The target was an AlpA family transcriptional regulator from Pseudomonadota, or possibly one domain of it: MAQRTDTSTIPDALKNFDSLPDSANVRQSVVQGLVGCSAATVWRMVKRGSLPAPRKLSERVTTWNVGELRKALAE

The starting binder was a nanobody of 125 residues: QVQLVESGGGSVQAGGSLRLSCAASGNISSINAMGWFRQGPGKEREGVASIIIRYGITYYTDSVKGRFTISQDNAKNTIYLQMNSLKPEDTAMYFCAGMRPGQLKLLRREFYDYWGRGTQVTVSS

Computed backbone of the complex, before any changes:
């Protein structure tokens, strides 16, 4: 059985990820959904270089570029 | 442990269509993504199409974009590969594969943990 998330909240960007432009940026919750992992695991993947590094939109806003995520997921 | 069973392979003339199925059973909660890989004569196994099961997000190798569609039926724990406009170059053994959470490279065989036995697709001129 394919897993369905049991959370009451699924980010809109995750639901529509395939329709986002490569220039778009998404927050951590989308990245967690793509790789199926906790926040801690996402940051470990960033630290070891297996996941692209995020970009700062502002001092308090950290995002990932959709095009970079697609390349990492495909390649 | 996870079992993956492919079906739907066969022979077809160029321009034709086939639909492959892969049923998953066992500990399927350990799968984040599933994909189709193929191995042609004298070639290495290559990624064809992949899907993130939870959200239906899809990836395709360039040579099949617009011709192949990966999809899923979550109620049946099954993924599909609809193959249209088939070419002789698509002739290969097609394998279903499953990937655990926390992995990337959805078209790279090295990152898949579970594999089916494969189903043959033959496209004649």
């Amino acid at each position: 059985m394919a897993q369905r998330t049991d959370t009451s909240t699924i980010p809109d960007a995750l639901k529509n990820f395939d329709s986002l432009p490569d220039s778009a940026n998404v927050r951590q919750s989308v990245v967690q959904g793509l790789v199926g992992c906790s926040a801690a695991t996402v940051w470990r993947m960033v630290k070891r270089g297996s996941l692209p590094a995020p970009r700062k939109l502002s001092e308090r806003v950290t995002t990932w570029n959709v095009g970079e995520l697609r390349k990492a997921l495909a390649e | 442990q996870v079992q993956l069973v492919e079906s739907g392979g066969g022979s077809v003339q160029a321009g034709g269509s086939l639909r492959l199925s892969c049923a998953a059973s066992g500990n399927i909660s350990s799968i984040n993504a599933m994909g189709w890989f193929r191995q042609g004569p004298g070639k290495e196994r290559e990624g064809v199409a992949s899907i993130i099961i939870r959200y239906g997000i899809t990836y395709y190798t360039d040579s099949v974009k617009g011709r192949f569609t990966i999809s899923q039926d979550n109620a049946k724990n099954t993924i599909y590969l609809q193959m249209n406009s088939l070419k002789p170059e698509d002739t290969a053994m097609y394998f279903c594969a499953g990937m655990r959470p926390g992995q990337l490279k959805l078209l790279r065989r090295e990152f898949y943990d579970y594999w089916g036995r494969g189903t043959q697709v033959t496209v004649s001129s």

Both chains are numbered sequentially, not by an antibody scheme. At the outset, the binder's CDR1 touched target Leu34, while CDR2 lay against a patch including Leu14, Phe17, Asp18 and Leu34. CDR3 ran from target Val35 and Gly36 to the chain's end, Ala72 through Glu75. Every structure and outcome here was computed, and none was measured. Each mutant was made from the best design so far, called the parent.

## Position 105

With leucine in place of Lys105, predicted recognition of the target was poorer than the parent's. This CDR3 lysine had rested against target Glu75 and formed backbone hydrogen bonds with Ala72 and Leu73. The mutant had no reliable pose, though a greasy side chain may have suited the acidic neighbor badly.

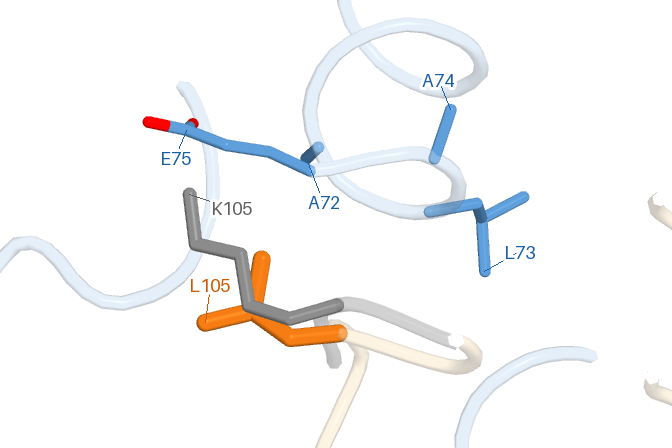
Leucine in place of Lys105 near target Ala72 to Glu75, with the old side chain gray, the new orange and the target blue. Each close-up shows one of several predicted models, with close polar atoms joined by dashes; a bond that most other predictions lack is treated as absent in the text.

## Position 107

Arginine in place of Leu107 was a predicted gain. The leucine had only grazed target Leu73 and Ala74, whereas arginine hydrogen-bonded to the Ala74 backbone and lay against Ala74 and Glu75. Binder Lys105 gained a salt bridge to Glu75 but lost its backbone bond to Leu73. A long, positive side chain plausibly suited this acidic end, and the mutant became the parent.

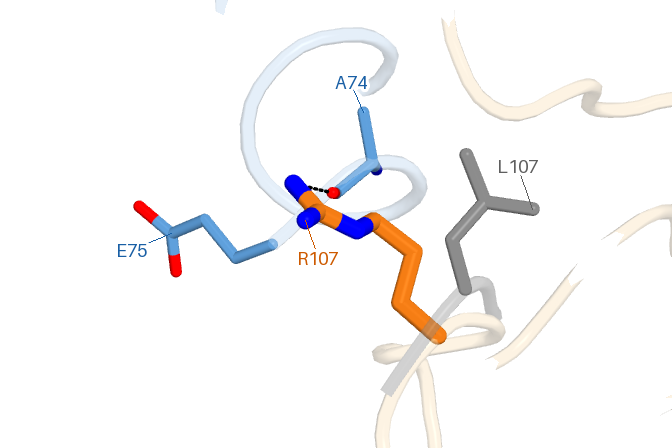
Arginine in place of Leu107, with target Ala74 and Glu75.

## Position 28

Threonine in place of Ile28 was predicted to bind about like the parent. Neither residue at this CDR1 position made lasting contact with the target, and the swap was not kept.

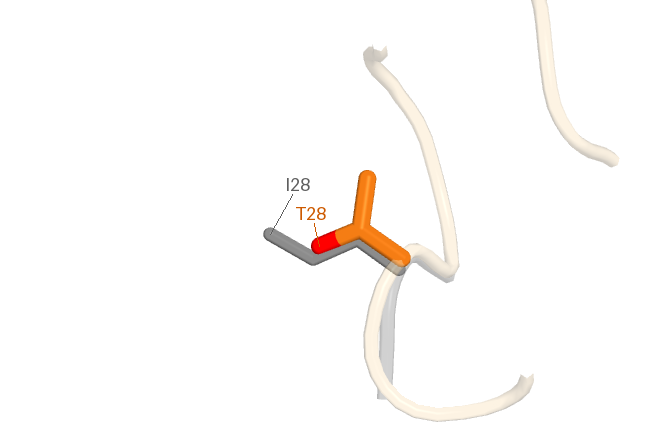
Threonine in place of Ile28, with no target residue close enough to draw.

## Positions 32, 55, 106 and 108

With valine in place of Asn32, leucine of Tyr55, glutamate of Leu106 and lysine of Arg108, predicted recognition was far poorer. Asn32 and Arg108 had hydrogen-bonded to the target backbone at Leu34 and Glu75, while Tyr55 and Leu106 had covered Leu14 and Leu73. Burying glutamate against a leucine could be costly, but no dependable pose emerged and no swap could be singled out.

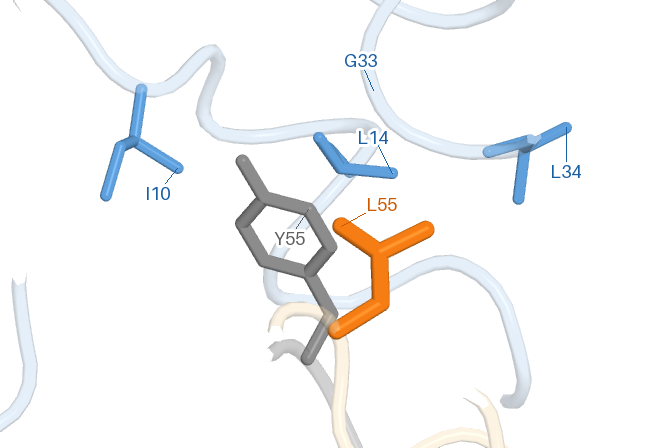
Leucine in place of Tyr55, laid onto the parent's pose, with target Ile10, Leu14, Gly33 and Leu34.

## Positions 52, 54, 105 and 107

Arginine in place of Ile52, isoleucine of Arg54, valine of Lys105 and glycine of Arg107 together gave a large predicted loss. Arg54 had only brushed the target, but the other swaps put charge where isoleucine had met target Leu34 and removed two positive side chains beside Glu75. The pose was too uncertain to separate these effects.

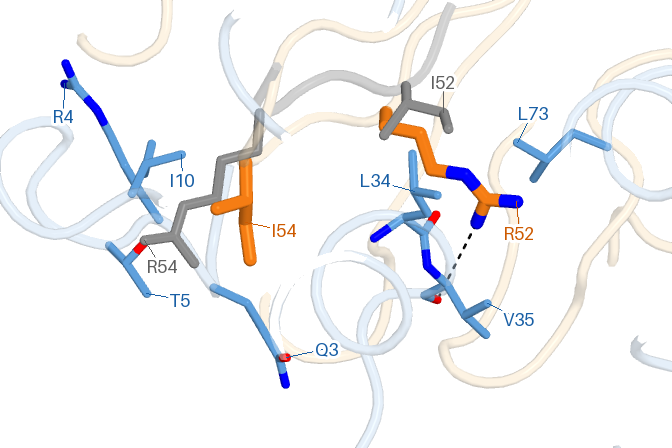
Arginine in place of Ile52 and isoleucine of Arg54, with target Thr5, Ile10 and Leu34.

## Positions 32, 58, 101 and 108

Leucine in place of both Asn32 and Pro101, arginine of Thr58 and asparagine of Arg108 made predicted binding far looser. The original residues had touched target Leu34, Gly36, Asp18 and Glu75, respectively. With contacts altered across the site and no trustworthy pose, the cause stayed unresolved.

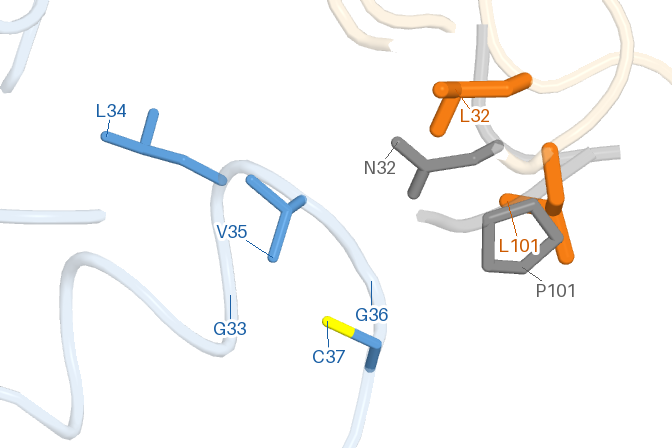
Leucine in place of Asn32 and Pro101, with target Gly33 to Cys37.

## Position 106

With phenylalanine in place of Leu106, predicted recognition fell far below the parent's. Leucine had met target Leu73 through both its side chain and a backbone hydrogen bond. The mutant could not be placed reliably. Since both residues are hydrophobic, the rigid, larger ring probably fitted poorly.

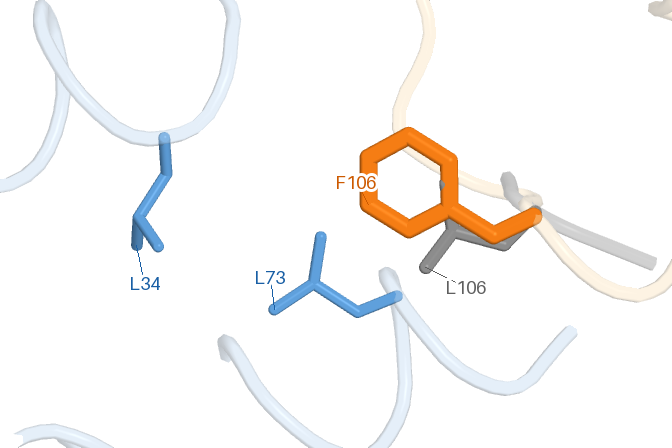
Phenylalanine in place of Leu106, with target Leu34 and Leu73.

## Position 105 again

For glycine in place of Lys105, the verdict was a predicted gain. The salt bridge to target Glu75 vanished and glycine hardly touched the target, but binder Leu106 and Arg107 each gained a backbone hydrogen bond with Glu75. Glycine's flexibility may have let the loop settle closer, which leucine could not have offered. This became the parent.

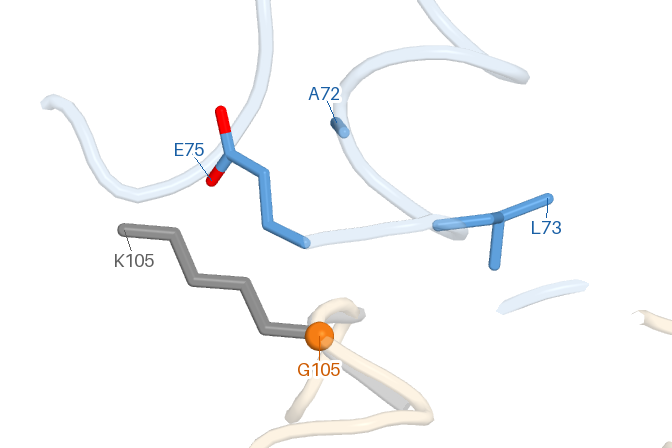
Glycine in place of Lys105, with target Ala72, Leu73 and Glu75.

## Positions 32, 52, 58 and 102

Tryptophan in place of Asn32, methionine of Ile52, lysine of Thr58 and tyrosine of Gly102 were together predicted to loosen binding greatly. The parent's residues had contacted target Leu34, Asp18 and, through Gly102, the Val35 backbone. Two new aromatic side chains may have crowded the site, but no credible pose showed this.

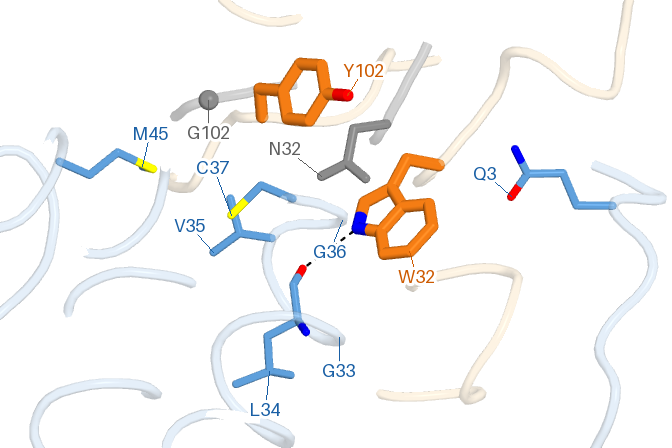
Tryptophan in place of Asn32 and tyrosine of Gly102, with target Gly33 to Cys37.

## Position 32

With serine in place of Asn32, predicted recognition was far poorer. The hydrogen bond to the target's Leu34 backbone disappeared, the pose shifted, and binder Thr58 lost its backbone bond to Asp18. Serine, though polar, was probably too short to replace the amide.

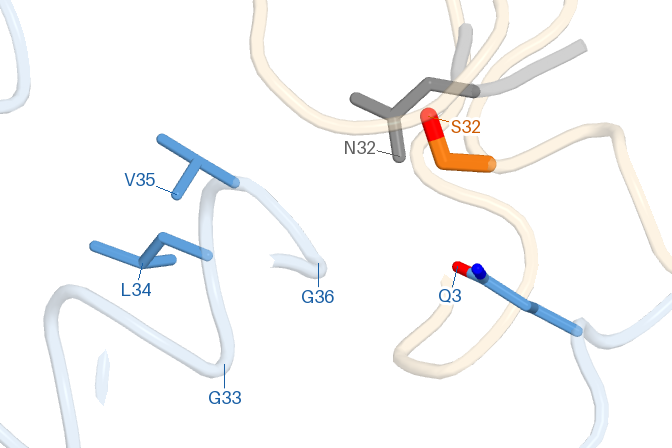
Serine in place of Asn32, with target Gly33 to Gly36.

## Position 52

Glycine in place of Ile52 was a predicted loss. Hydrophobic contact between this position and target Leu34 was gone, as was binder Thr58's backbone bond to Asp18. Binder Tyr55 picked up Leu34 and Tyr59 made new contacts, apparently without compensating.

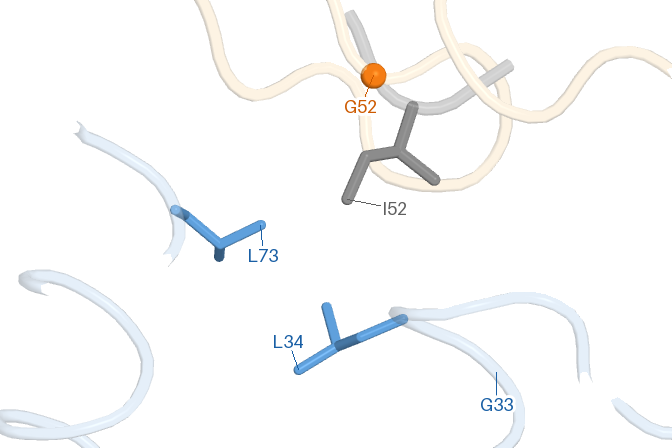
Glycine in place of Ile52, with target Gly33, Leu34 and Leu73.

## Position 113

Alanine in place of Asp113 was probably indistinguishable from the parent in predicted binding. Neither residue at this CDR3 position held on to the target. Binder Arg108 gained a salt bridge with target Glu75 to no evident benefit, and the swap was dropped.

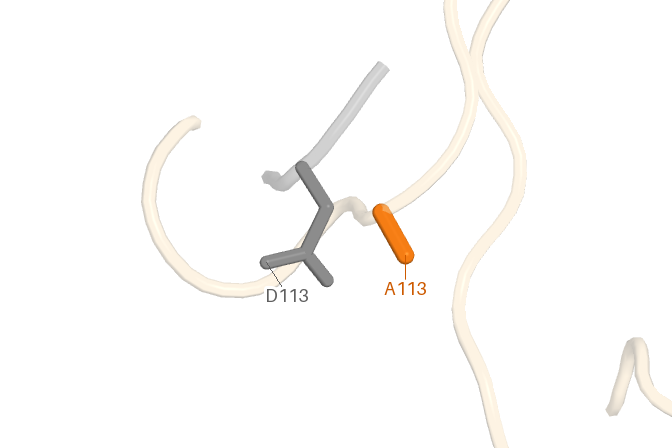
Alanine in place of Asp113, with no target residue close enough to draw.

## Position 107 again

With glycine in place of Arg107, predicted recognition was poorer. Arginine had lain against target Glu75 and bonded to its backbone, whereas glycine merely skimmed Leu73 and Ala74. Binder Leu106 also lost its bond to Glu75, suggesting that the arginine had steadied its neighbor.

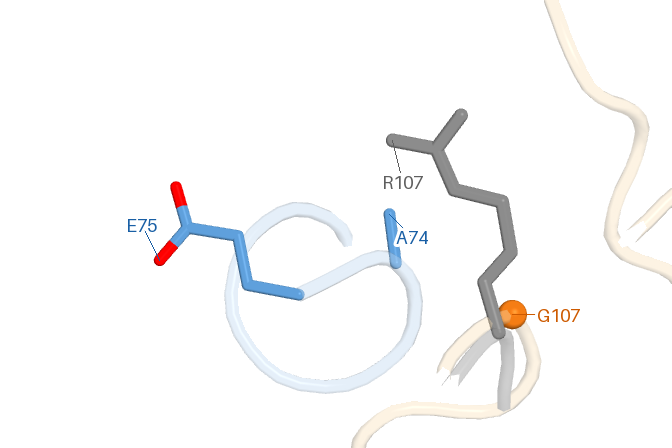
Glycine in place of Arg107, with target Ala74 and Glu75.

## Positions 55, 58, 103 and 106

Methionine in place of Tyr55, histidine of Thr58, aspartate of Gln103 and arginine of Leu106 brought a large predicted loss. Gln103 had been peripheral, but the others had contacted target Leu14, Asp18 and Leu73, respectively. Charge against Leu73 was again a suspect, though four swaps and an unsettled pose allowed no firm attribution.

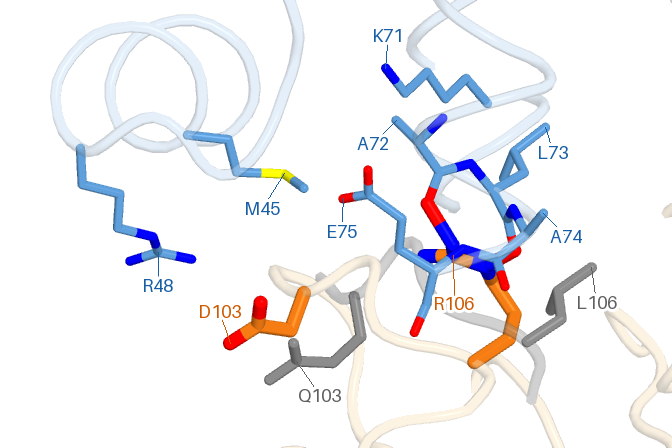
Aspartate in place of Gln103 and arginine of Leu106, with target Met45, Arg48 and Lys71 to Glu75.

## Position 101

Valine in place of Pro101 was predicted to bind far more loosely. Proline had sat against target Gly36, and the mutant yielded no convincing pose. Proline's ring restricts the backbone, so it may have held CDR3 in shape for the neighboring bond between binder Gly102 and target Val35.

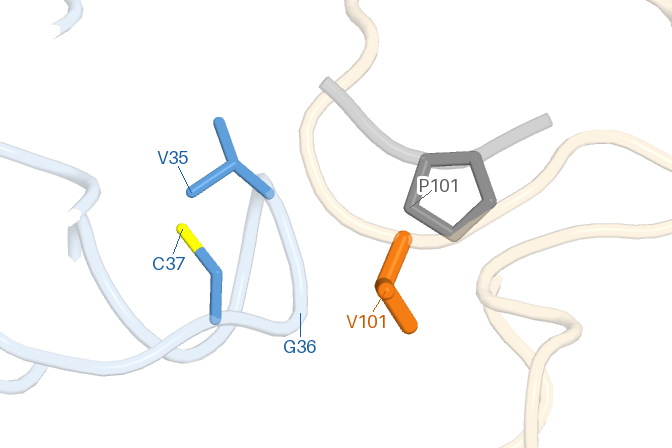
Valine in place of Pro101, with target Val35, Gly36 and Cys37.

## Position 107 revisited

With methionine in place of Arg107, predicted recognition was poorer. Methionine kept the backbone bond to target Glu75 but no longer lay against it, and binder Thr58 lost its backbone bond to Asp18. With leucine and glycine also inferior here, arginine's charge and hydrogen bonding seemed to matter beyond mere length.

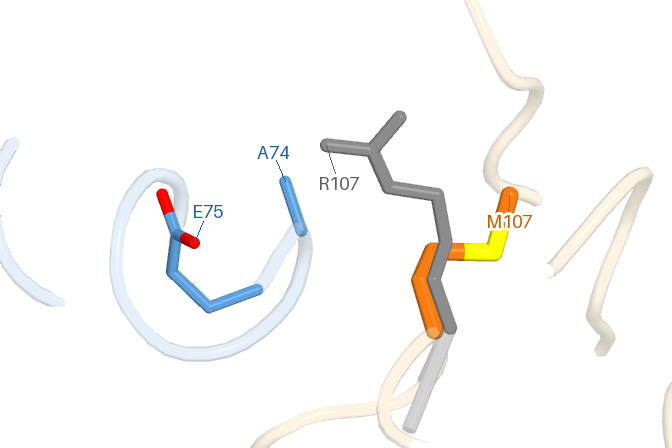
Methionine in place of Arg107, with target Ala74 and Glu75.

## Positions 28, 55, 104 and 109

Threonine in place of both Ile28 and Leu104, glycine of Tyr55 and aspartate of Arg109 together gave a predicted gain. Positions 28 and 109 stayed free of lasting contacts. Gly55 only grazed target Leu14 and Lys15, and Thr104 kept Ala72 and Leu73 while giving up Val35 and Leu51.

The pose shifted: binder Asn32 now touched Val35, Ile57 reached Leu34 and Tyr59 met Arg70, while Leu106 and Arg107 lost their backbone bonds to Glu75. Smaller side chains may have let the binder reseat, but no single swap could be credited. All four were kept.

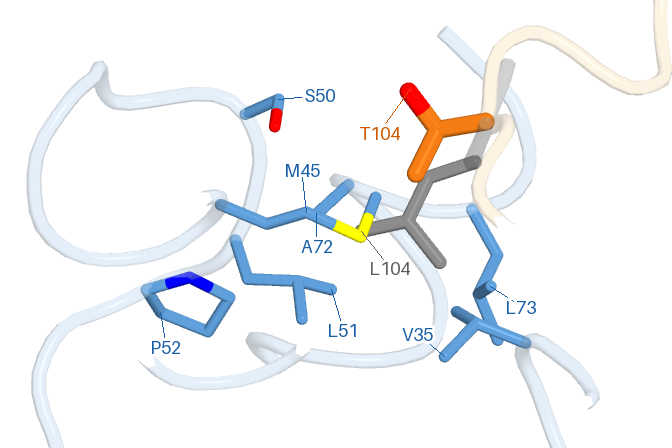
Threonine in place of Leu104, with target Val35, Leu51, Ala72 and Leu73.

## What the predictions favored

That mutant was the best overall, predicted to be far better than the start, with moderate confidence in its interface. It carried Thr28, Gly55, Thr104, Gly105, Arg107 and Asp109: QVQLVESGGGSVQAGGSLRLSCAASGNTSSINAMGWFRQGPGKEREGVASIIIRGGITYYTDSVKGRFTISQDNAKNTIYLQMNSLKPEDTAMYFCAGMRPGQTGLRRDEFYDYWGRGTQVTVSS

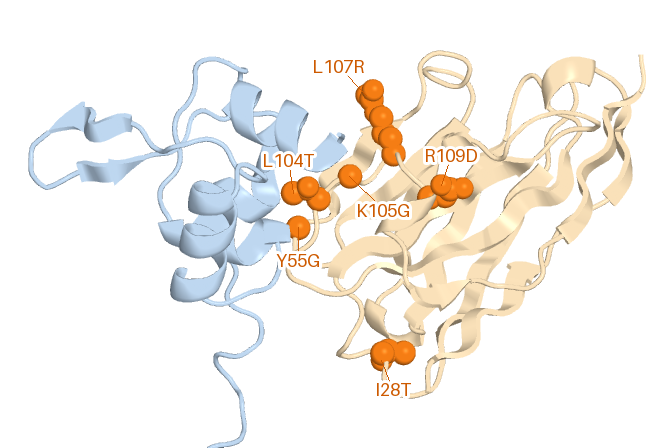
The final complex, with the target pale blue, the binder pale orange and the changed side chains as orange spheres.

Around target Leu34 to Gly36, the predictions favored an amide at binder position 32, a hydrophobic side chain at 52 and proline at 101. Binder Gly102, Ile57, Thr58 and Tyr59 also carried contacts, though none was tested alone.

Along target Leu73 to Glu75, they favored backbone hydrogen bonding from CDR3, with flexible glycine at 105, aliphatic leucine at 106 and arginine at 107. Binder positions 55 and 104 accepted smaller residues, at least in combination.

The swaps to avoid were those shortening Asn32, stripping Ile52, replacing Pro101, putting leucine at 105 or an aromatic ring at 106, or exchanging Arg107 for an uncharged residue.